Interviewer: The target is gamma-crystallin M3-like from Percomorphaceae: MTSTGMNMMSKIIFYEEKNFQGRSYECMSDCPDMSSYLSRCHSCRVERGCFMVYDRNNYMGNQYFMRRGEYSDYMSMMGMSDSIRSCRMIPMHRGSYRMRIYERENFGGQMSELMDDCDNVMDRFRMSNCMSCNVMEGHWLMYEQPQYRGRMMYVRPGEYRNFMNMGNSNMRFMSMRRITDSCY

The starting design is a 67-residue minibinder: MKKSEVLKKAREVLADYPDRKTPIPLHIDVDGEFYYIAKLSPNPDDFRVLVEEGGKVKVYSVKELER

Here is the predicted structure of the unmutated complex.
Amino acid sequence: MTSTGMNMMSKIIFYEEKNFQGRSYECMSDCPDMSSYLSRCHSCRVERGCFMVYDRNNYMGNQYFMRRGEYSDYMSMMGMSDSIRSCRMIPMHRGSYRMRIYERENFGGQMSELMDDCDNVMDRFRMSNCMSCNVMEGHWLMYEQPQYRGRMMYVRPGEYRNFMNMGNSNMRFMSMRRITDSCY
Amino acid sequence: MKKSEVLKKAREVLADYPDRKTPIPLHIDVDGEFYYIAKLSPNPDDFRVLVEEGGKVKVYSVKELER
């Protein structure tokens, strides 16, 4: 994907030391392995757009949703024991949103289709939870609790037969919402 | 920011993530404002709330939210 037309303004800057000091690495797209650029980082600045950052390589581990702002000591601020190791740029999406959610792993059990936010899958669909999903259009945030609360996972177009890559057994989601223009 | 509502919702979220030793990132939304809950230890009162305000990320302790 060329980033020129959609991603020209999205930018996050990582700094080796607190308070935006030391060596830095500018990122305007996805980065699967931060160790290629910085041995450590302790501060970052999201200049524009939104990024999902991960405490393991290849978009694994805990996910931290970073909106525009300055994080002068994000490890202390966010209680992280490890520095950021990878990140994904969350692009602006225009057009329709569509995903299918499934009660069990591997697209098993009850299926429901979403084109808008869902604040409680049990209330809306009589589904106990979501353990796999297929994202057809748009970018979404999924939450373990109703009302967009608790642990959160970012999903983009593609198939998610399970959510084990988060360092846990397959997570169970109860709510999800679209990432819209308000993100940036 | 509605400090008392944010504090109340943060505690409601944390009730499902009791005294586990591993910190986990948690989130809440209050009236369209996104907040990050940084649980710092298994102690249920040992957390902070983070929010973006005017291009900067502000950190609120439990005591600051109680005012």
């Amino acid at each position: 994907m060329t980033s020129t037309g959609m991603n020209m303004m999205s930018k996050i800057i990582f700094y080796e030391e607190k308070n935006f000091q030391g060596r830095s690495y500018e990122c305007m797209s996805d980065c699967p392995d931060m160790s290629s650029y910085l041995s450590r980082c302790h501060s970052c600045r999201v200049e524009r757009g939104c990024f999902m950052v991960y405490d393991r390589n290849n978009y694994m581990g805990n996910q931290y949703f970073m909106r525009r702002g300055e994080y002068s000591d994000y490890m202390s601020m966010m209680g992280m024991s490890d520095s950021i190791r990878s990140c994904r740029m969350i692009p602006m999406h225009r057009g329709s949103y569509r995903m299918r959610i499934y009660e069990r792993e591997n697209f098993g059990g009850q299926m429901s289709e979403l084109m808008d936010d869902c604040d409680n899958v049990m209330d809306r669909f009589r589904m106990s939870n979501c353990m796999s999903c297929n994202v057809m259009e748009g970018h979404w945030l999924m939450y373990e609790q109703p009302q967009y609360r608790g642990r959160m996972m970012y999903v983009r177009p593609g198939e998610y037969r399970n959510f084990m890559n988060m360092g846990n057994s397959n997570m169970r989601f109860m709510s999800m919402r679209r990432i819209t223009d308000s993100c940036y | 920011m509605k400090k008392s509502e944010v504090l109340k919702k943060a505690r409601e979220v944390l009730a499902d993530y009791p005294d586990r030793k591993t910190p986990i990132p948690l989130h809440i939304d209050v009236d369209g404002e996104f907040y990050y809950i940084a649980k710092l230890s298994p102690n249920p009162d040992d957390f902070r709330v983070l929010v973006e305000e005017g291009g900067k990320v502000k950190v609120y302790s439990v005591k600051e939210l109680e005012r």

Where do they meet?

Designer: The binder's sheet covers the target's Tyr64, Phe65, Met77 and Met78. Its first helix, the following loop and its first strand meet the target's stretch from Tyr143 to Met152. Every structure and change in binding here is computed, not measured.

Interviewer: Each candidate mutates the best design so far, the reference. What is expected of Y17H, F34W, L40A and L50F together?

Designer: Binding is likely much impaired, and no reliable pose emerges. In the reference, the binder's loop residue Tyr17 hydrogen-bonds to the target's Glu144 and Arg151 backbone. Shorter histidine may not reach both, but the other mutations share suspicion.

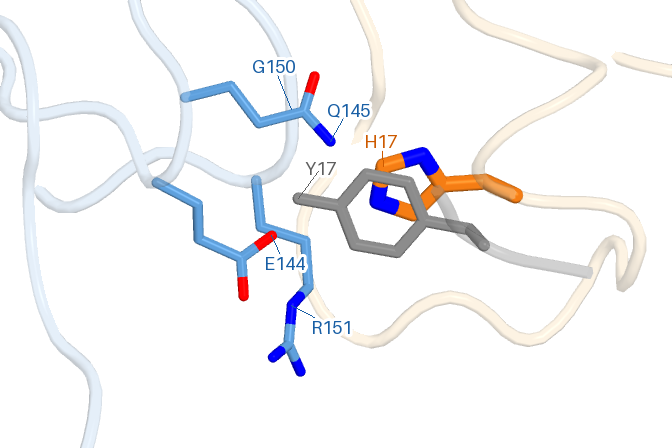
Y17H near target Glu144 and Arg151, with the old side chain gray, the new orange and target residues blue. Each close-up shows one of several predicted models, with close polar atoms joined by dashes; the text follows the consensus of the predictions, so the two can differ.

Interviewer: How would you categorise Y17R with L50A?

Designer: Strongly affinity-reducing, by prediction, with docking uncertain. Arginine brings positive charge near the target's Arg151, while alanine shortens a strand side chain that covered target Met77 and Met78. Either could hurt.

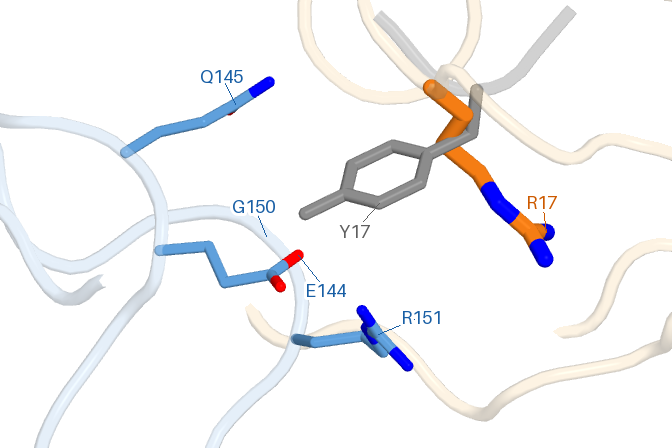
Y17R, overlaid on the earlier pose, near target Glu144 and Arg151.

Interviewer: Is binding preserved with H27Q and K39R?

Designer: No, it's predicted to fall, and the pose is unreliable. The binder's His27 lies against target Tyr143 and Met152 and pairs backbones with Gly150. Its Lys39 has no steady contact, so I suspect the lost ring.

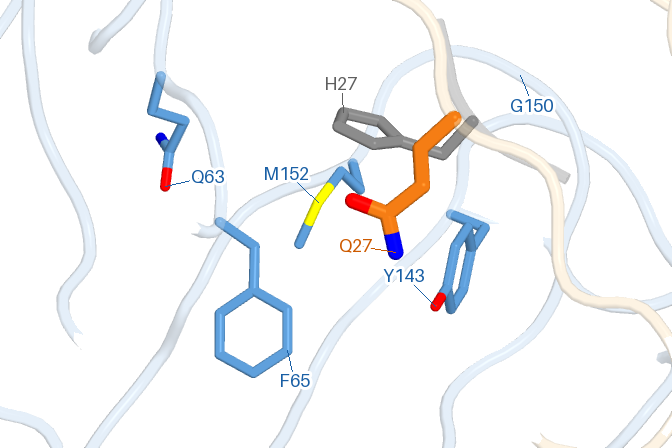
H27Q beside target Tyr143, Gly150 and Met152.

Interviewer: What is the outlook for L50Y with K56A?

Designer: Likely comparable to the reference. The binder's Tyr50 still covers target Met77 and Met78, adding hydrogen bonds to their backbone and Ser76's. Position 56 only grazes target Glu70 either way. Extra hydrogen bonds needn't pay, perhaps because they replace bonds to water.

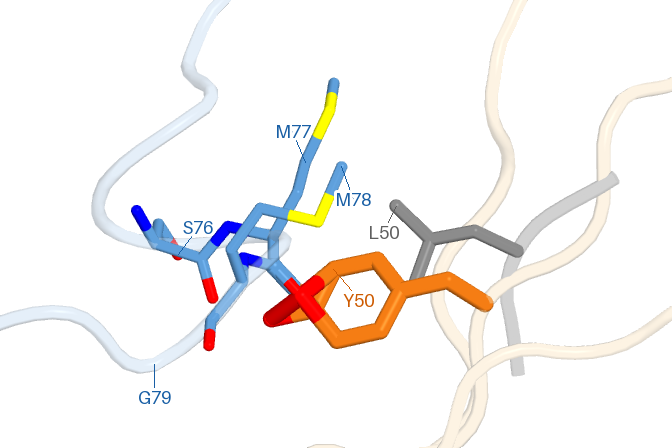
L50Y beside target Ser76, Met77 and Met78.

Interviewer: Which category fits I24E with H27T?

Designer: Affinity-reducing in the model, with no dependable pose. The binder gives up both Ile24, which leans on target Arg151, and the His27 ring. Glutamate might complement arginine, but the pair shows no benefit.

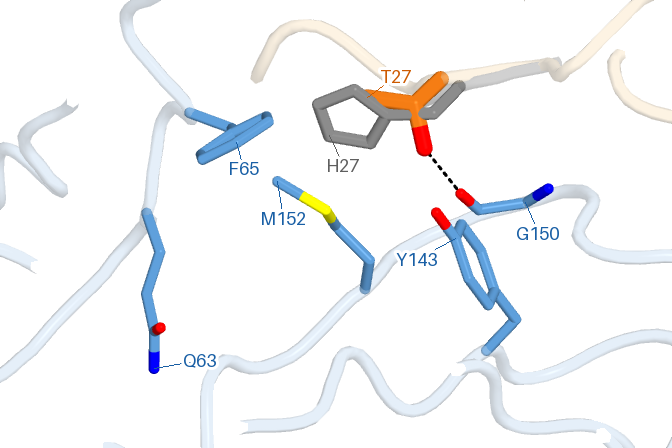
H27T near target Tyr143, Gly150 and Met152.

Interviewer: Does binding survive E33Q with E52L?

Designer: It's preserved and greatly improved in the prediction, making this the reference. On the binder's third strand, Glu52 hardly reached target Arg68, whereas Leu52 rests against Arg67, plausibly using arginine's hydrocarbon stem. Binder Val57 gains backbone pairing with target Glu70. Position 33 makes no steady contact, though removing its charge may contribute.

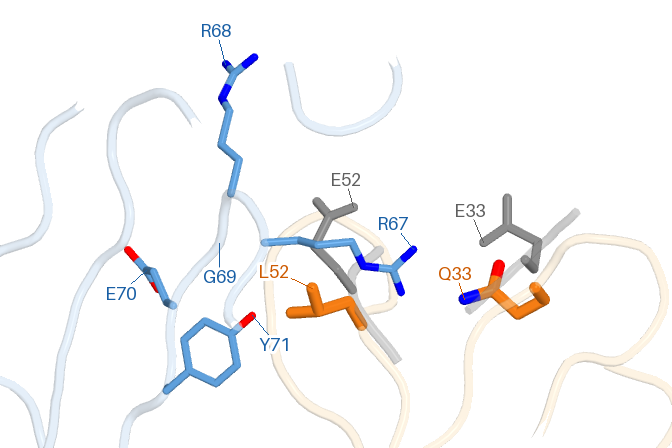
E52L and E33Q, with target Arg67, Arg68 and Glu70.

Interviewer: What do you expect from D29P with Y36V?

Designer: Likely severely impaired, without a trustworthy pose. The binder's Asp29 formed a salt bridge with target Arg177, and its Tyr36 touched Met78 and hydrogen-bonded to Phe65's backbone. Proline removes the charge and may distort the strand; valine may be too short.

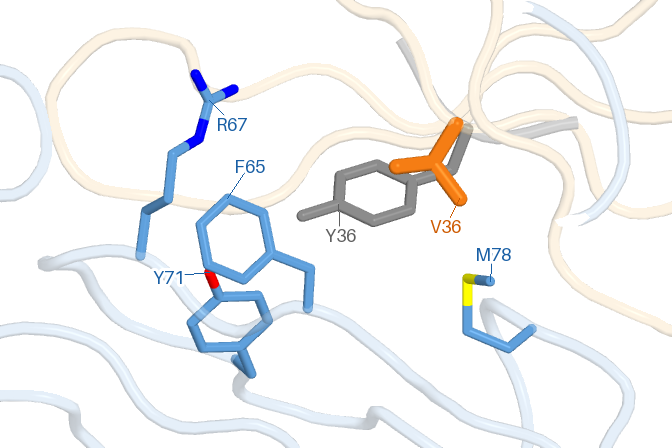
Y36V, overlaid on the earlier pose, near target Phe65 and Met78.

Interviewer: How do D16K and R48E classify?

Designer: As affinity-reducing, computationally. In the binder's helix, Lys16 touches target Gln145 without aspartate's hydrogen bond. On the third strand, Glu48 loses arginine's bond to the target's Ser76 backbone. The pairing with target Glu70 that Val57 had gained also disappears.

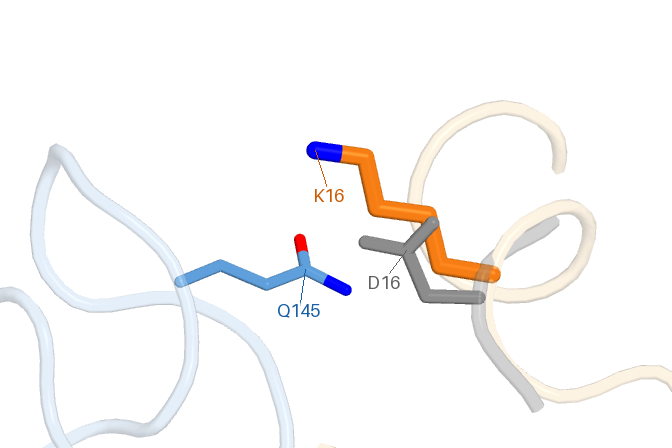
D16K beside target Gln145.

Interviewer: Does binding hold with F34M and Y36L?

Designer: It's predicted to improve, and both carry forward. On the binder's second strand, Met34 keeps contact with target Phe65, and Leu36 with Met78, despite losing tyrosine's hydrogen bond. Slimmer hydrophobic side chains may fit better. Elsewhere, binder Asp16 gains a salt bridge to target Arg149, and Lys9 loses its like-charge contact there.

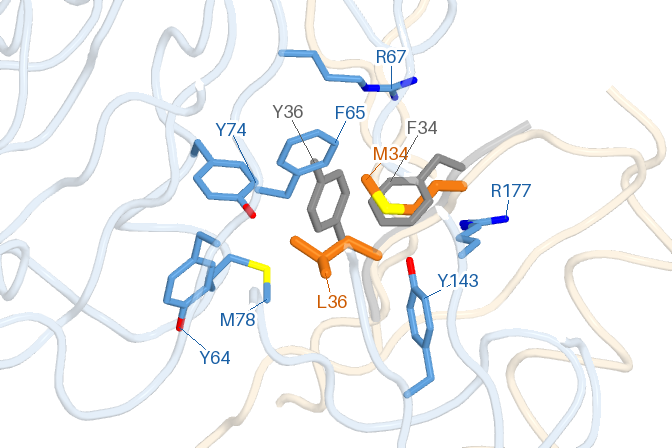
F34M and Y36L near target Phe65 and Met78.

Interviewer: What is the forecast for Y17H, H27M, M34Q and L52S?

Designer: Likely far weaker than the reference, with placement unresolved. The binder's Tyr17 and His27 are both replaced, and its hydrophobic contacts with target Phe65 and Arg67 are handed to polar residues. Blame can't be apportioned.

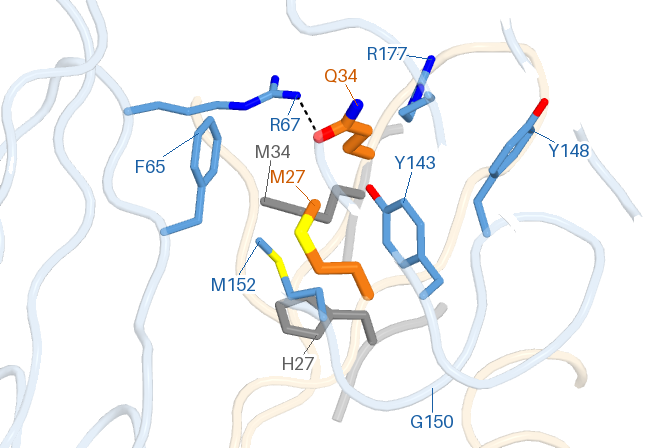
H27M and M34Q near target Phe65, Tyr143 and Met152.

Interviewer: Where would you place M34E with V59L?

Designer: Affinity-neutral, as modelled, so the reference stands. The binder's Glu34 trades contact with target Phe65 for a salt bridge to Arg67, while Leu59 touches Met77 as valine did. Binder Glu12 and Asp16 lose their bridges to target Arg149, possibly cancelling any gain.

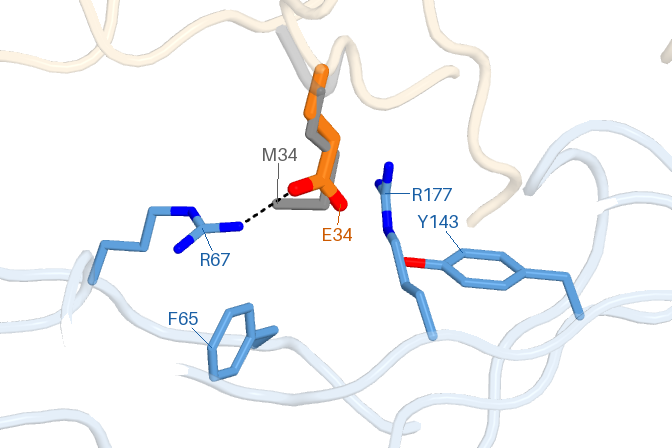
M34E near target Phe65 and Arg67.

Interviewer: Is binding retained with K9E, R11K, P23G and I24Q?

Designer: Retained and improved, the prediction says, so this becomes the reference. The binder's Glu9 bridges to target Arg149, where lysine had no steady contact, although Asp16 loses its bridge. In the binder's loop, Pro23 only skimmed the surface; Gly23 hydrogen-bonds through its backbone to target Tyr64 and Met78. Glycine's flexibility and free amide hydrogen plausibly allow that. Gln24 meets target Asn62 where isoleucine met Arg151, and position 11 stays uninvolved. The credit belongs to the group.

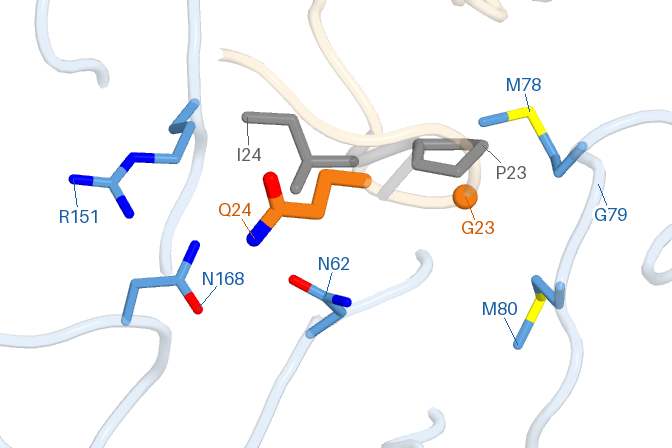
P23G and I24Q near target Asn62, Met78 and Arg151.

Interviewer: How should G23S, P25T, D29E and K56Y fare?

Designer: Likely much impaired. The binder's Ser23 contacts target Gly79 and Met80 instead of making glycine's backbone bonds, and Thr25 keeps target Tyr64 but loses Asn62. Binder positions 29 and 56 retain their partners, Arg177 and Glu70, which suggests the loop is the problem.

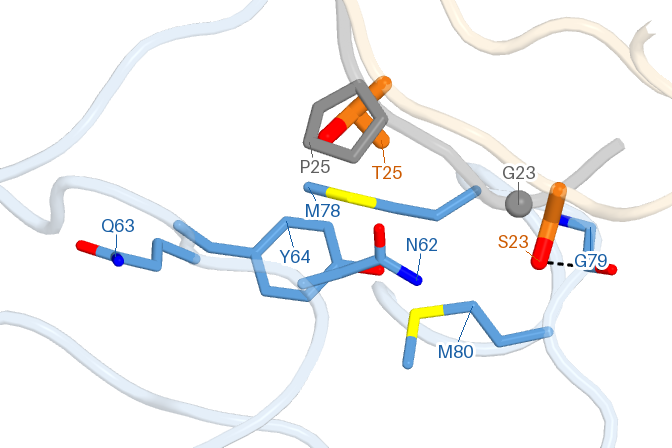
G23S and P25T near target Asn62, Tyr64, Gly79 and Met80.

Interviewer: What category do A38V and S61T fall into?

Designer: Predicted affinity-reducing. The binder's Val38 touches target Met78 as alanine did, and position 61 has no steady contact. Binder Leu50 loses target Tyr74, and Lys56 loses Glu70, so valine's bulk may nudge the sheet away.

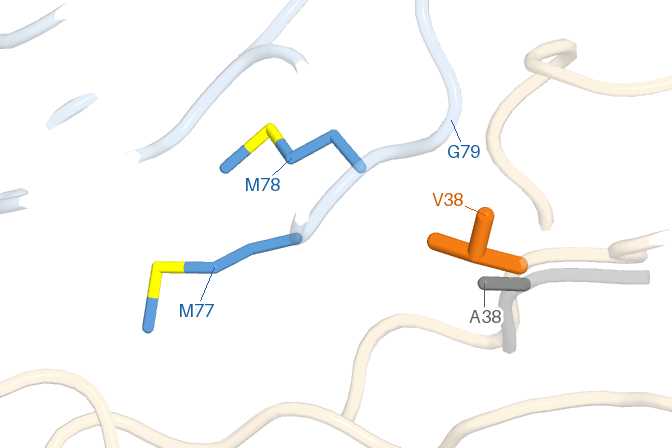
A38V beside target Met77 and Met78.

Interviewer: Is binding maintained with T22S and K39Q?

Designer: No, it's expected to drop. Binder position 22 just brushes target Gly79 before and after, and 39 stays clear. Binder Arg48 loses a hydrogen bond to the target's Met77 backbone, but the contacts don't explain why.

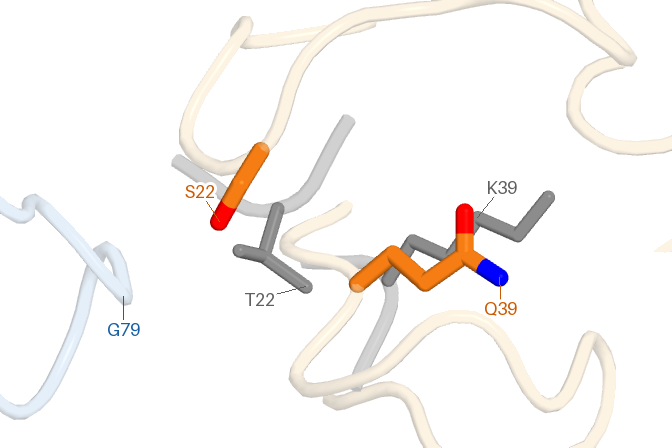
T22S and K39Q, with target Gly79.

Interviewer: What is expected for H27V with M34I?

Designer: Likely far weaker, with no credible docking. Valine lacks the ring that binder His27 sets against target Tyr143 and Met152, and can't hydrogen-bond through its side chain to Gly150. Branched isoleucine may also fit target Phe65 less well than methionine.

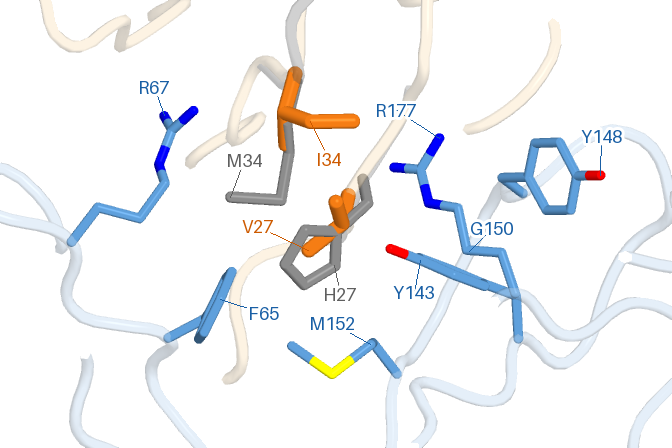
H27V and M34I, overlaid on the earlier pose, near target Phe65, Tyr143 and Met152.

Interviewer: How would you class V13Y, D16S, Y17L and I28N?

Designer: Sharply affinity-reducing in the model, and the pose is uncertain. The binder's Val13 touched target Arg149, Asp16 bonded to Gln145, and Ile28 was peripheral. Leucine can't supply Tyr17's side-chain hydrogen bonding. Much of one patch changes at once, obscuring the cause.

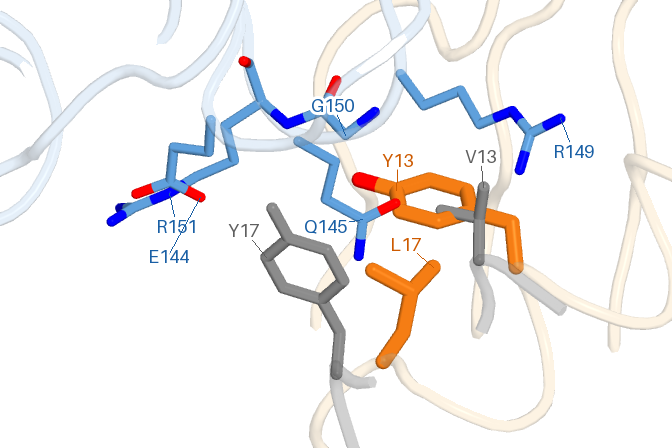
Y17L and V13Y, overlaid on the earlier pose, near target Glu144, Arg149 and Arg151.

Interviewer: Is binding preserved with G23I, Q24I, H27I and L52E?

Designer: No, predicted binding falls steeply. The binder's Ile23 loses glycine's backbone bonds, Ile24 returns to target Arg151, and Glu52 scarcely reaches Arg67. Ile27 keeps contact with target Tyr143 and Met152 and the Gly150 pairing, but drops histidine's additional hydrogen bond. Several losses probably add up.

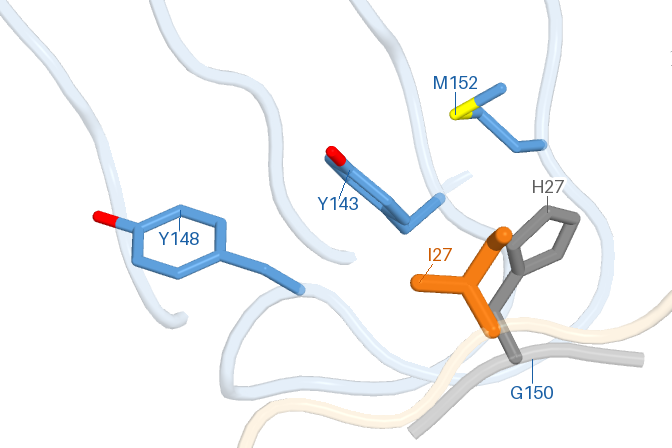
H27I beside target Tyr143, Gly150 and Met152.

Interviewer: Which design comes out best?

Designer: The one combining K9E, R11K, P23G, I24Q, E33Q, F34M, Y36L and E52L. It is predicted to bind far better than the start, with a confidently modelled interface: MKKSEVLKEAKEVLADYPDRKTGQPLHIDVDGQMYLIAKLSPNPDDFRVLVLEGGKVKVYSVKELER

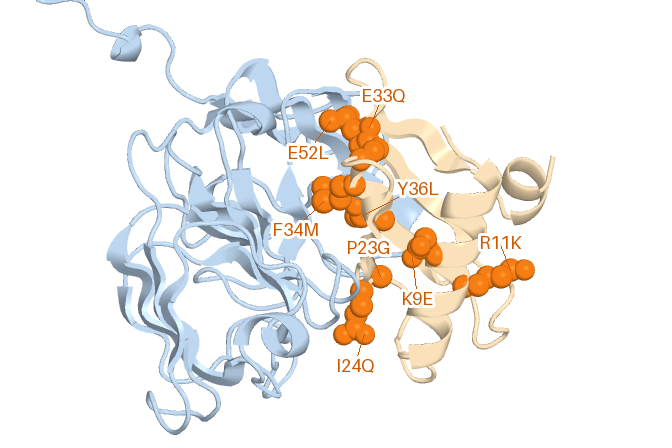
The final complex, with the target pale blue, the binder pale orange and changed side chains as orange spheres.

Interviewer: So what does this target want from a binder?

Designer: The predictions favor a hydrophobic sheet face: Met34 against target Phe65, Leu36 and small Ala38 against Met78, Leu50 and Val59 against Met77, and Leu52 against Arg67. Tyrosine at 50 and glutamate at 34 appear tolerable.

Around that, they favor acidic binder residues at 9 and 12 for target Arg149 and at 29 for Arg177, with Asp16 and Arg48 supplying hydrogen bonds. Backbone bonds recur too, from binder Gly23 to target Tyr64 and Met78, and from Gly55 and Val57 to Glu70.

They favor keeping the binder's Tyr17 and His27, since every candidate replacing either fares worse, though always alongside other mutations. With the same caveat, they argue against side chains at 23, extra bulk at 38, proline at 29 and polar residues at 52.